# Minibinder mutations against a Flavobacterium SRPBCC domain-containing protein

The target is an SRPBCC domain-containing protein from Flavobacterium.

Target sequence: MNHLPIKIDKDYTNRQISIISEFNAPKDKIWNAFTNPEITDKWWAPKPYQAITKKANFKDGGQWLYYMLSPEGEKHWCFAEFKNIRPMESYEASDAFCDENGKVNTDFPRMNWTNSFHEENGITKVTNEIIFSQEEDMKQILEMGFEEGYSAGLNQLNDLLNQ

Starting binder sequence: GVEEATARMLRDLNEILERAKGFPDLYARVQKFKDAIQEKASSGAFDRLAEKNPKKWRDLAEFQMMVIAVVKQEGERAEEAAQ

Co-folded model of the target and the binder:
């Protein structure tokens, strides 16, 4: 099993988290794993949680509405809204915690992602840049354990790719 | 309650730290996470959150328990790889 290099930089001044991961896999596989819910559902939620997609439409203005299912059966709803899709290169996503109908839960921060994909010599570098409206929103997400949770998801994707 | 959930989190994190002593990077990450939870518990921040917004406290606590399960599995994998 190959180790997945993950580098995380936190910039509180610019309210930004930058994550760089390098997968030993072609860019089309990695792009598909981030944009096709049949694959995203398999890795997005850290075990023992499961990501379950209710609705997905990967296009400018489209949405991904899903929940993370706890092992006790509790559903934690989230959505992402996509824009500025450059196929196989990059896309932006604005996510939120929500209810089952996609109504934003304002008790939790929103994250504004830009995800970029670059392949060189069979290695795909994924850059996730996440920007927050306020510094305290960024602090709250980090205090909730985002680094650990997302890193676990990325490692699950790496495991999936090596099957 | 808050006290019971926090005690379980800290107990689990202490067990993970014990296993992670041979893995400095993992140990440091888990220690930092434990320290953050301990600070919130000791300052009464979790109690105040649970009083003002019980649903948010429950969601936060579950998310933190998810992270603890993640780092526990990471520690177990590290021990197996070192065999």

All structures here are modelled, and every effect on binding comes from a computed interface score rather than a measurement.

## Trial 1: p.Gln73Glu

Gln73, in the binder's helix 4, only grazes target Lys47. What does a negative charge from p.Gln73Glu do?

Result: Predicted binding is essentially unchanged, and the starting design remains the current lead. Glu73 also only brushes Lys47, probably too lightly for the opposite charges to matter.

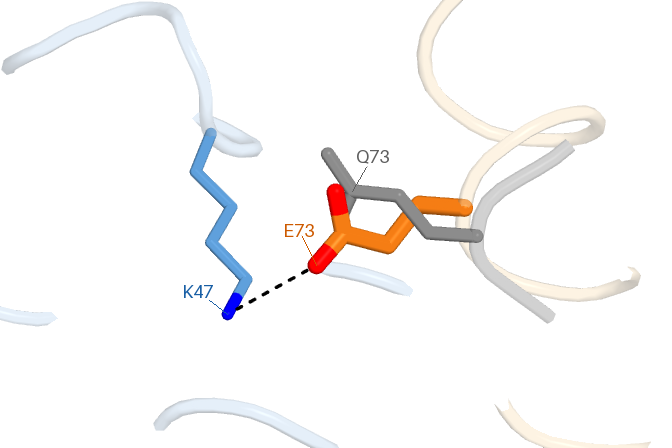
Binder mutation p.Gln73Glu near target Lys47, with the old side chain gray, the new one orange and the target residue blue. Only one of the repeated predictions is pictured each time, with dashes for its possible hydrogen bonds; only those that persist from model to model count as bonds in the text.

## Trial 2: p.Val71Phe

Binder Val71, in helix 4, rests against target Glu148. How does the larger, aromatic side chain of p.Val71Phe fare?

Result: The variant is far superior by the score and becomes the current lead. Phe71 has the same partner, so no new pairing explains the gain. Its broad ring may cover the nonpolar part of Glu148 more fully than valine can.

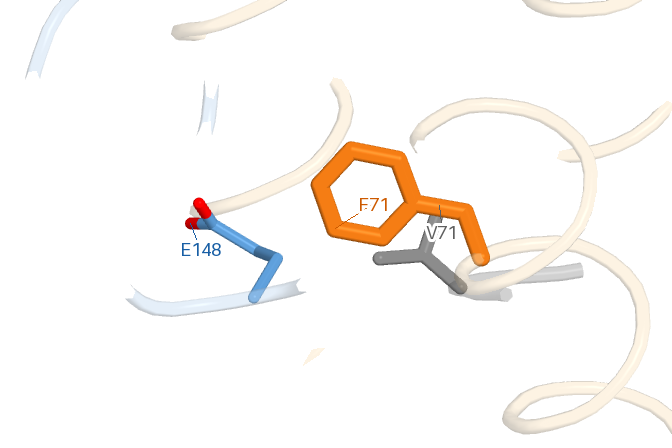
Binder p.Val71Phe beside target Glu148.

## Trial 3: p.Met66Leu

Met66, in binder helix 4, lies against target Pro46, Tyr49 and Met68. What follows from p.Met66Leu, which exchanges one hydrophobic shape for another?

Result: Predicted binding is weaker, so Met66 stays. Leu66 retains Pro46 and Tyr49 but loses Met68, suggesting that this patch suits methionine's longer, more flexible chain.

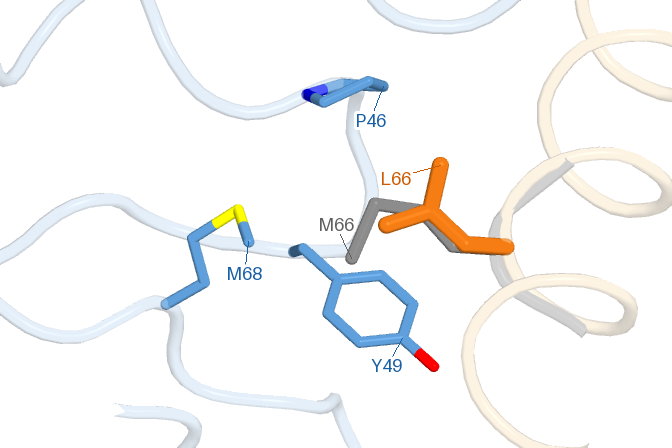
Binder p.Met66Leu with target Pro46, Tyr49 and Met68.

## Trial 4: p.Glu62Leu

Binder Glu62, in helix 4, hydrogen-bonds to target Tyr49 and touches both Tyr49 and His76, close to the target's acidic Glu72 and Glu74. What happens when p.Glu62Leu removes its charge?

Result: The two designs score about equally, and the current lead stands. Leu62 keeps only His76, while binder Phe63 gains contact with target Phe146. Relief from repulsion may offset the lost Tyr49 interactions.

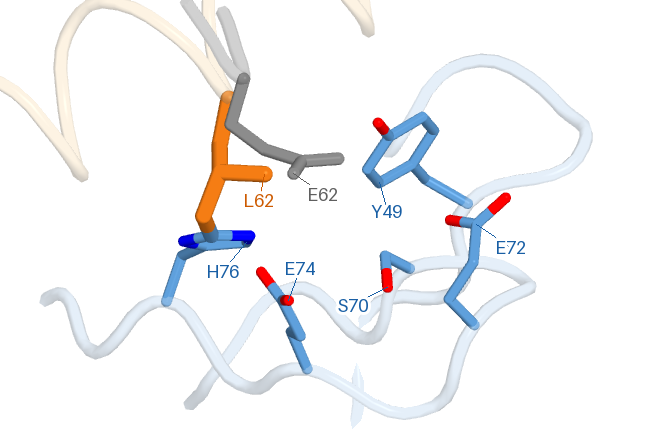
Binder p.Glu62Leu among target Tyr49, Glu72, Glu74 and His76.

## Trial 5: p.Glu62Lys

Binder Glu62 engages target Tyr49 and His76, with Glu72 and Glu74 nearby. How does reversing its charge through p.Glu62Lys compare?

Result: The mutation is strongly disfavored by the calculation and is dropped. Lys62 forms a salt bridge with Glu74 and still touches His76, but it loses Tyr49, and binder Gln73 loses a hydrogen bond to the target's Lys47 backbone. Leucine also gives up Tyr49, so that loss alone is no explanation; a long, positive side chain may fit poorly here.

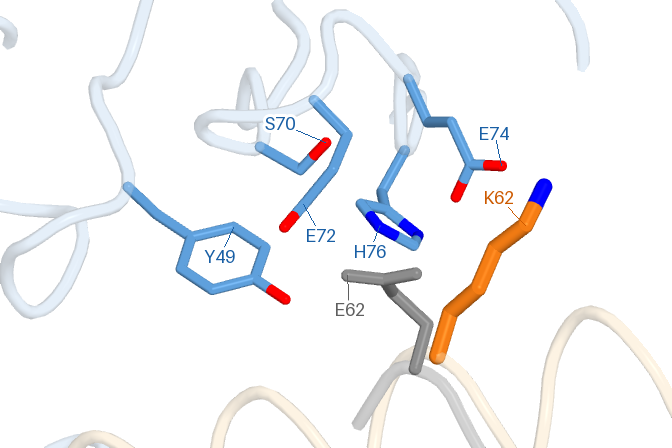
Binder p.Glu62Lys among target Tyr49, Glu72, Glu74 and His76.

## Trial 6: p.Asp59Ile

In helix 4, binder Asp59 sits against target Phe108. What is the effect of p.Asp59Ile?

Result: Predicted binding is stronger, and Ile59 joins Phe71 in the current lead. The partner is still Phe108. An aromatic surface probably suits isoleucine better than a carboxylate, which is costly to remove from water.

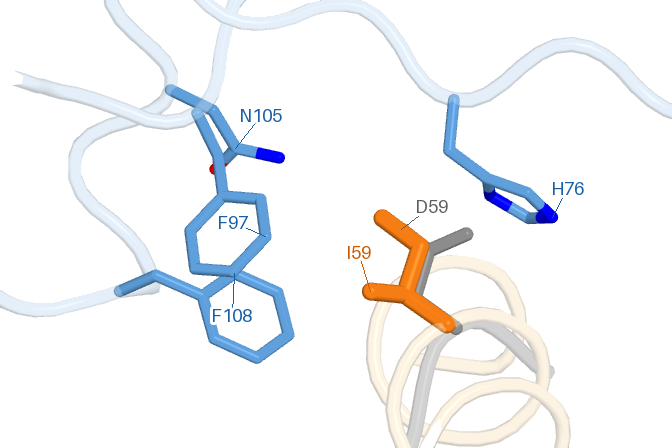
Binder p.Asp59Ile near target Phe97 and Phe108.

## Trial 7: p.Arg29Glu

Arg29, in binder helix 2, makes only glancing contact with target Glu148. What comes of the charge reversal p.Arg29Glu?

Result: The variant is inferior by the score, so Arg29 is retained. Glu29 places a negative charge close to Glu148, and the repulsion likely outweighs a salt bridge gained between binder Lys40 and target Glu143.

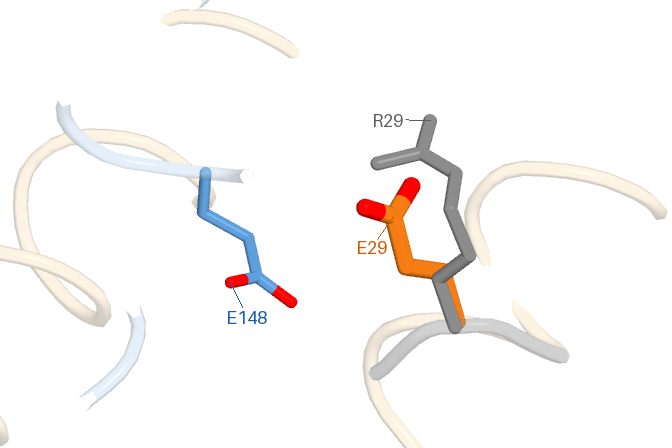
Binder p.Arg29Glu beside target Glu148.

## Trial 8: p.Val67Lys

Binder Val67, in helix 4, contacts target Gly145 and Glu148. How does the positive side chain of p.Val67Lys fare?

Result: The calculation shows no clear preference, and Val67 stays. Lys67 keeps both contacts and adds a salt bridge to Glu148. Binder Glu62 gains a hydrogen bond to target His76, and binder Gln73 shifts its bond from target Lys47 to Gln156. However, binder Phe71 loses its contact with Glu148, which may cancel the gains.

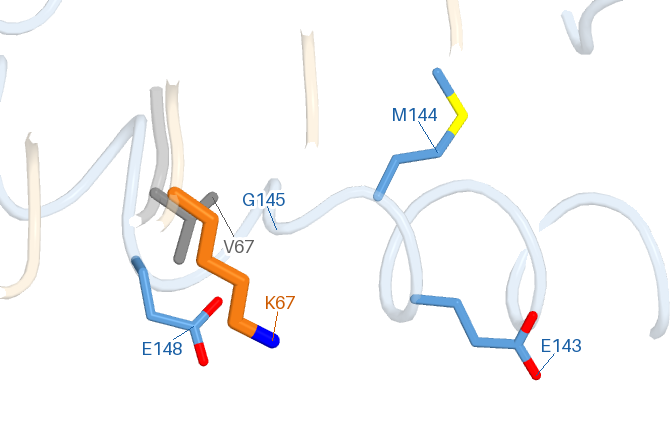
Binder p.Val67Lys with target Gly145 and Glu148.

## Trial 9: p.Glu62Asp

Binder Glu62 hydrogen-bonds to target Tyr49 and lies against it and His76, near Glu72. What does shortening the acid with p.Glu62Asp do?

Result: Predicted binding is about the same, leaving the current lead in place. Asp62 keeps these contacts and adds hydrogen bonds to His76 and, through its backbone, to Tyr49. It remains near the like charge of Glu72. The contacts do not explain why the added bonds bring no gain.

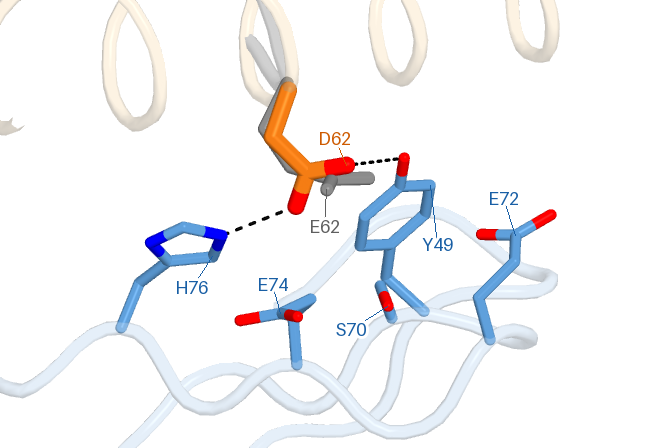
Binder p.Glu62Asp among target Tyr49, Glu72 and His76.

## Trial 10: p.Phe63Met

Phe63, in binder helix 4, nestles against target Phe97 and Met144. What happens when p.Phe63Met replaces its ring with a flexible chain?

Result: The variant is comparable by the score, and Phe63 is kept. Met63 reaches both partners, suggesting that hydrophobic bulk matters more here than aromaticity.

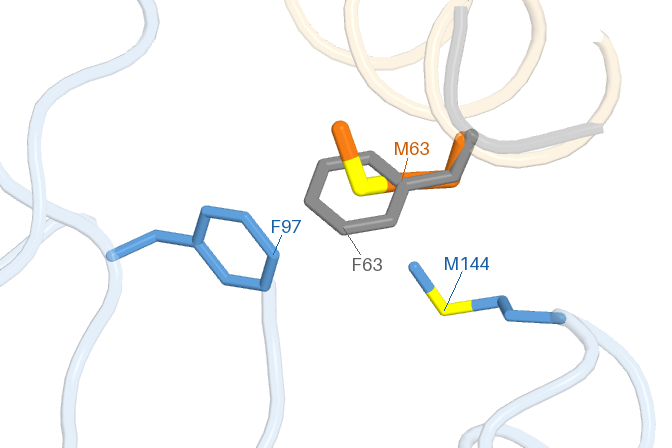
Binder p.Phe63Met with target Phe97 and Met144.

## Trial 11: p.Ile59Met

Binder Ile59 rests on target Phe108. How does the longer, unbranched side chain of p.Ile59Met compare?

Result: The mutation is computed to be unfavorable, so Ile59 stays. Met59 touches target Phe97 as well as Phe108, so lost contact is not the explanation. Isoleucine's more rigid shape may cost less to hold in place.

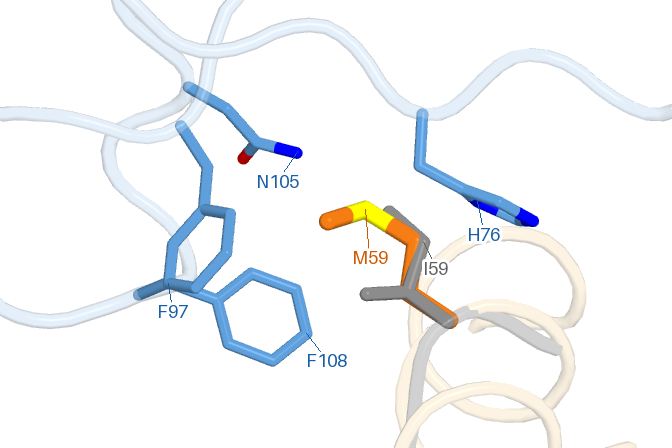
Binder p.Ile59Met near target Phe97 and Phe108.

## Trial 12: p.Val67Met

Binder Val67 lies against target Gly145 and Glu148. What does the longer nonpolar side chain of p.Val67Met do?

Result: The calculation disfavors it, and Val67 remains. Met67 keeps both partners. Elsewhere, binder Arg8 pairs with target Glu72, binder Arg77 meets target Asn155, and binder Gln73 trades its bond to target Lys47 for one to Gln156. These contacts offer no clear cause. Extra length may carry a cost that lysine offsets with its salt bridge and methionine cannot.

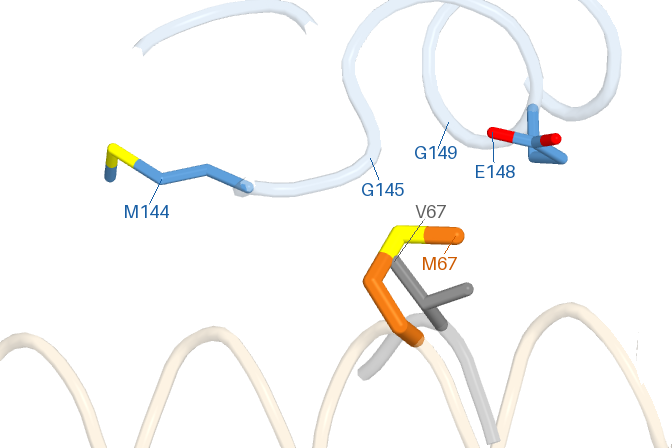
Binder p.Val67Met with target Gly145 and Glu148.

## Trial 13: p.Val70Ala

Val70, in binder helix 4, touches target Pro46, Glu148 and Ala152. What follows when p.Val70Ala trims it to a methyl group?

Result: The mutation is favored by the calculation and enters the current lead. Ala70 keeps Pro46 and Glu148 but no longer reaches Ala152. Binder Arg8 gains a salt bridge to target Glu72, binder Glu62 hydrogen-bonds to target His76, and binder Gln73 switches from the target's Lys47 backbone to Gln156. A smaller, helix-favoring residue may let helix 4 settle more comfortably on the target.

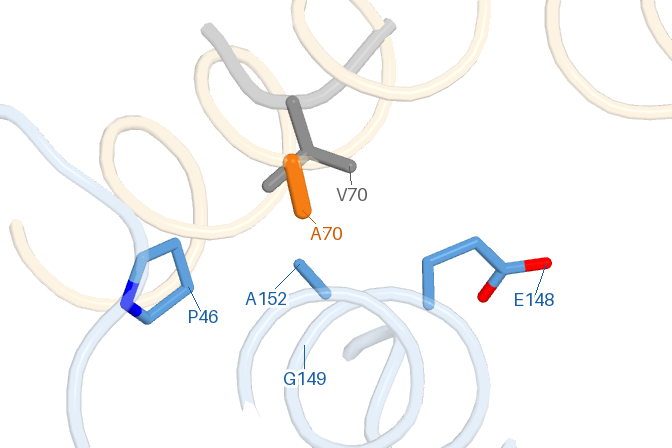
Binder p.Val70Ala among target Pro46, Glu148, Gly149 and Ala152.

## Trial 14: p.Arg8Ala

From helix 1, binder Arg8 forms a salt bridge with target Glu72. What is the effect of p.Arg8Ala?

Result: Predicted binding hardly moves, and the current lead keeps Arg8. Ala8 makes no consistent target contact, and binder Lys56 loses its hydrogen bond to the target's Asp107 backbone. Both interactions seem to contribute little, perhaps because water competes for them.

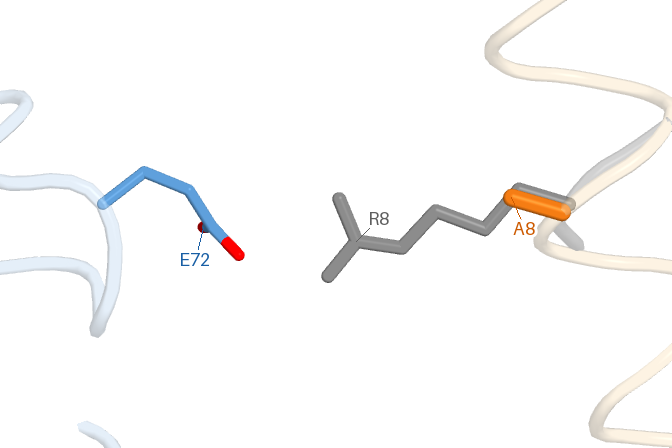
Binder p.Arg8Ala near target Glu72.

## Trial 15: p.Phe63Ile

Binder Phe63 contacts target Phe97 and Met144. How does the smaller, branched side chain of p.Phe63Ile fare?

Result: Neither design is clearly superior by the score, so Phe63 stays. Ile63 holds both partners, although binder Leu60 loses target Met144 and binder Lys56 loses its bond to target Asp107. This patch appears to accept several hydrophobic shapes.

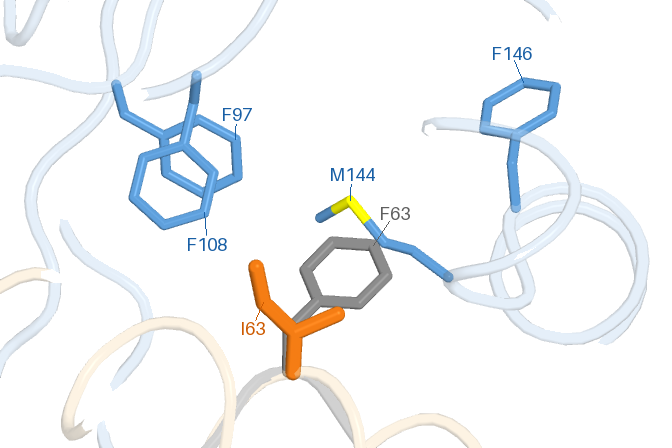
Binder p.Phe63Ile with target Phe97, Phe108, Met144 and Phe146.

## Trial 16: p.Lys56His

Lys56, in binder helix 4, lies along target Asp107 and Phe108 and hydrogen-bonds to the Asp107 backbone. What does p.Lys56His do?

Result: The mutation is computed to be roughly neutral and is not carried forward. His56 touches both residues without the hydrogen bond. Binder Leu60 gains contact with Phe108, while binder Glu62 loses its bond to target His76. Added packing may balance the polar losses.

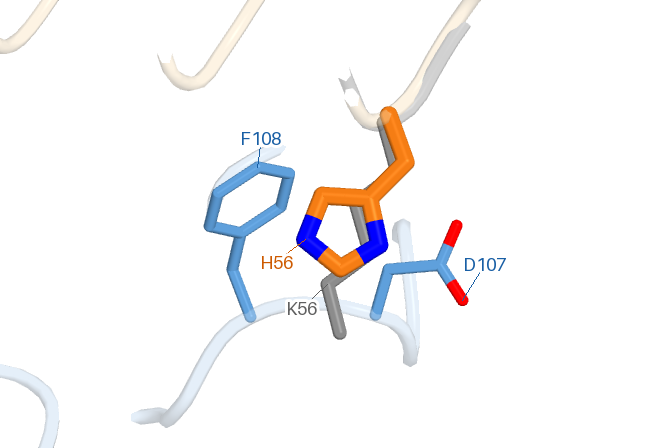
Binder p.Lys56His beside target Asp107 and Phe108.

## Trial 17: p.Gln73Tyr

Binder Gln73 now touches target Gln156 and hydrogen-bonds to it. How does the aromatic side chain of p.Gln73Tyr compare?

Result: Predicted binding is weaker, and Gln73 is retained. Tyr73 still touches Gln156 but bonds to target Asp159 instead. Binder Ala69 gains contact with target Tyr49, while target Glu148 loses its salt bridge with binder Arg29 and its contact with binder Ala70. The bulky ring may shift the binder enough to disturb the Glu148 region.

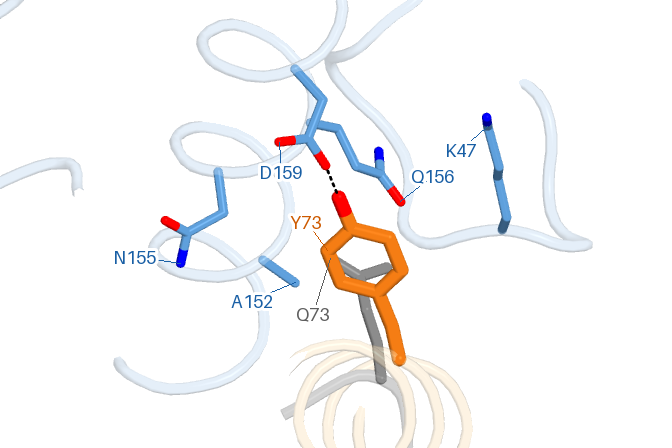
Binder p.Gln73Tyr near target Gln156 and Asp159.

## Trial 18: p.Glu62Leu

Binder Glu62 now hydrogen-bonds to target Tyr49 and His76, touches both and target Ser70, and remains near Glu72. How does p.Glu62Leu fare with binder Ile59 and Ala70 in place?

Result: The score is again about level, and the current lead stands. Leu62 contacts Tyr49 and His76 without hydrogen bonds, while binder Phe63 reaches target Phe146 and binder Ala69 reaches Tyr49. Nonpolar contact and reduced repulsion plausibly make up for the missing bonds.

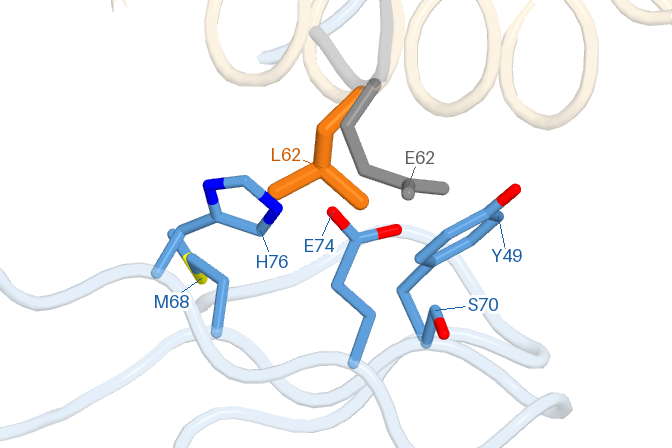
Binder p.Glu62Leu among target Tyr49, Ser70 and His76.

## The best design

The best design overall, from trial 13, combines p.Asp59Ile, p.Val70Ala and p.Val71Phe. It is far superior to the start by the score, and its interface is predicted with confidence.

Final binder sequence: GVEEATARMLRDLNEILERAKGFPDLYARVQKFKDAIQEKASSGAFDRLAEKNPKKWRILAEFQMMVIAAFKQEGERAEEAAQ

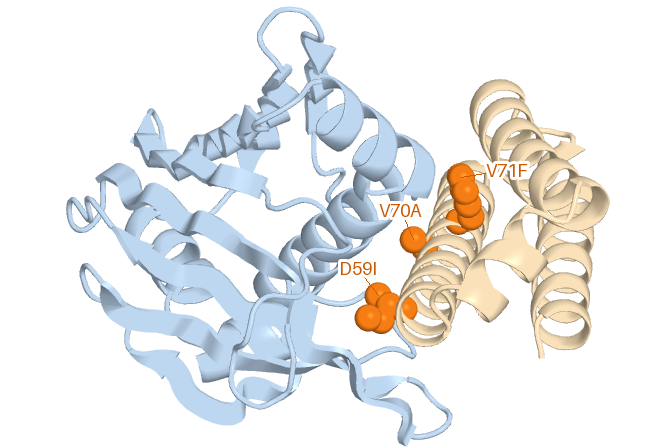
The whole final complex, with the target pale blue, the binder pale orange and the side chains that differ from the start as orange spheres.

## What this target wants from a binder

Binder helix 4 carries most of the modelled interface. The predictions favor a broad aromatic ring at binder position 71 against target Glu148, a small residue at 70 beside target Pro46, and isoleucine over aspartate or methionine at 59 against target Phe108. They prefer methionine to leucine at 66, by target Pro46 and Tyr49. Binder position 63 accepts phenylalanine, methionine or isoleucine against target Phe97 and Met144, while 62 accepts either acid or leucine, and 67 takes valine or lysine.

On the binder, the calculations disfavor lysine at 62 most strongly, followed by glutamate at 29 near target Glu148, methionine at 67 and tyrosine at 73. An added salt bridge or hydrogen bond is no reliable route to stronger predicted binding here. The favored mutations all place a nonpolar side chain of suitable size on the face of helix 4 that meets the target.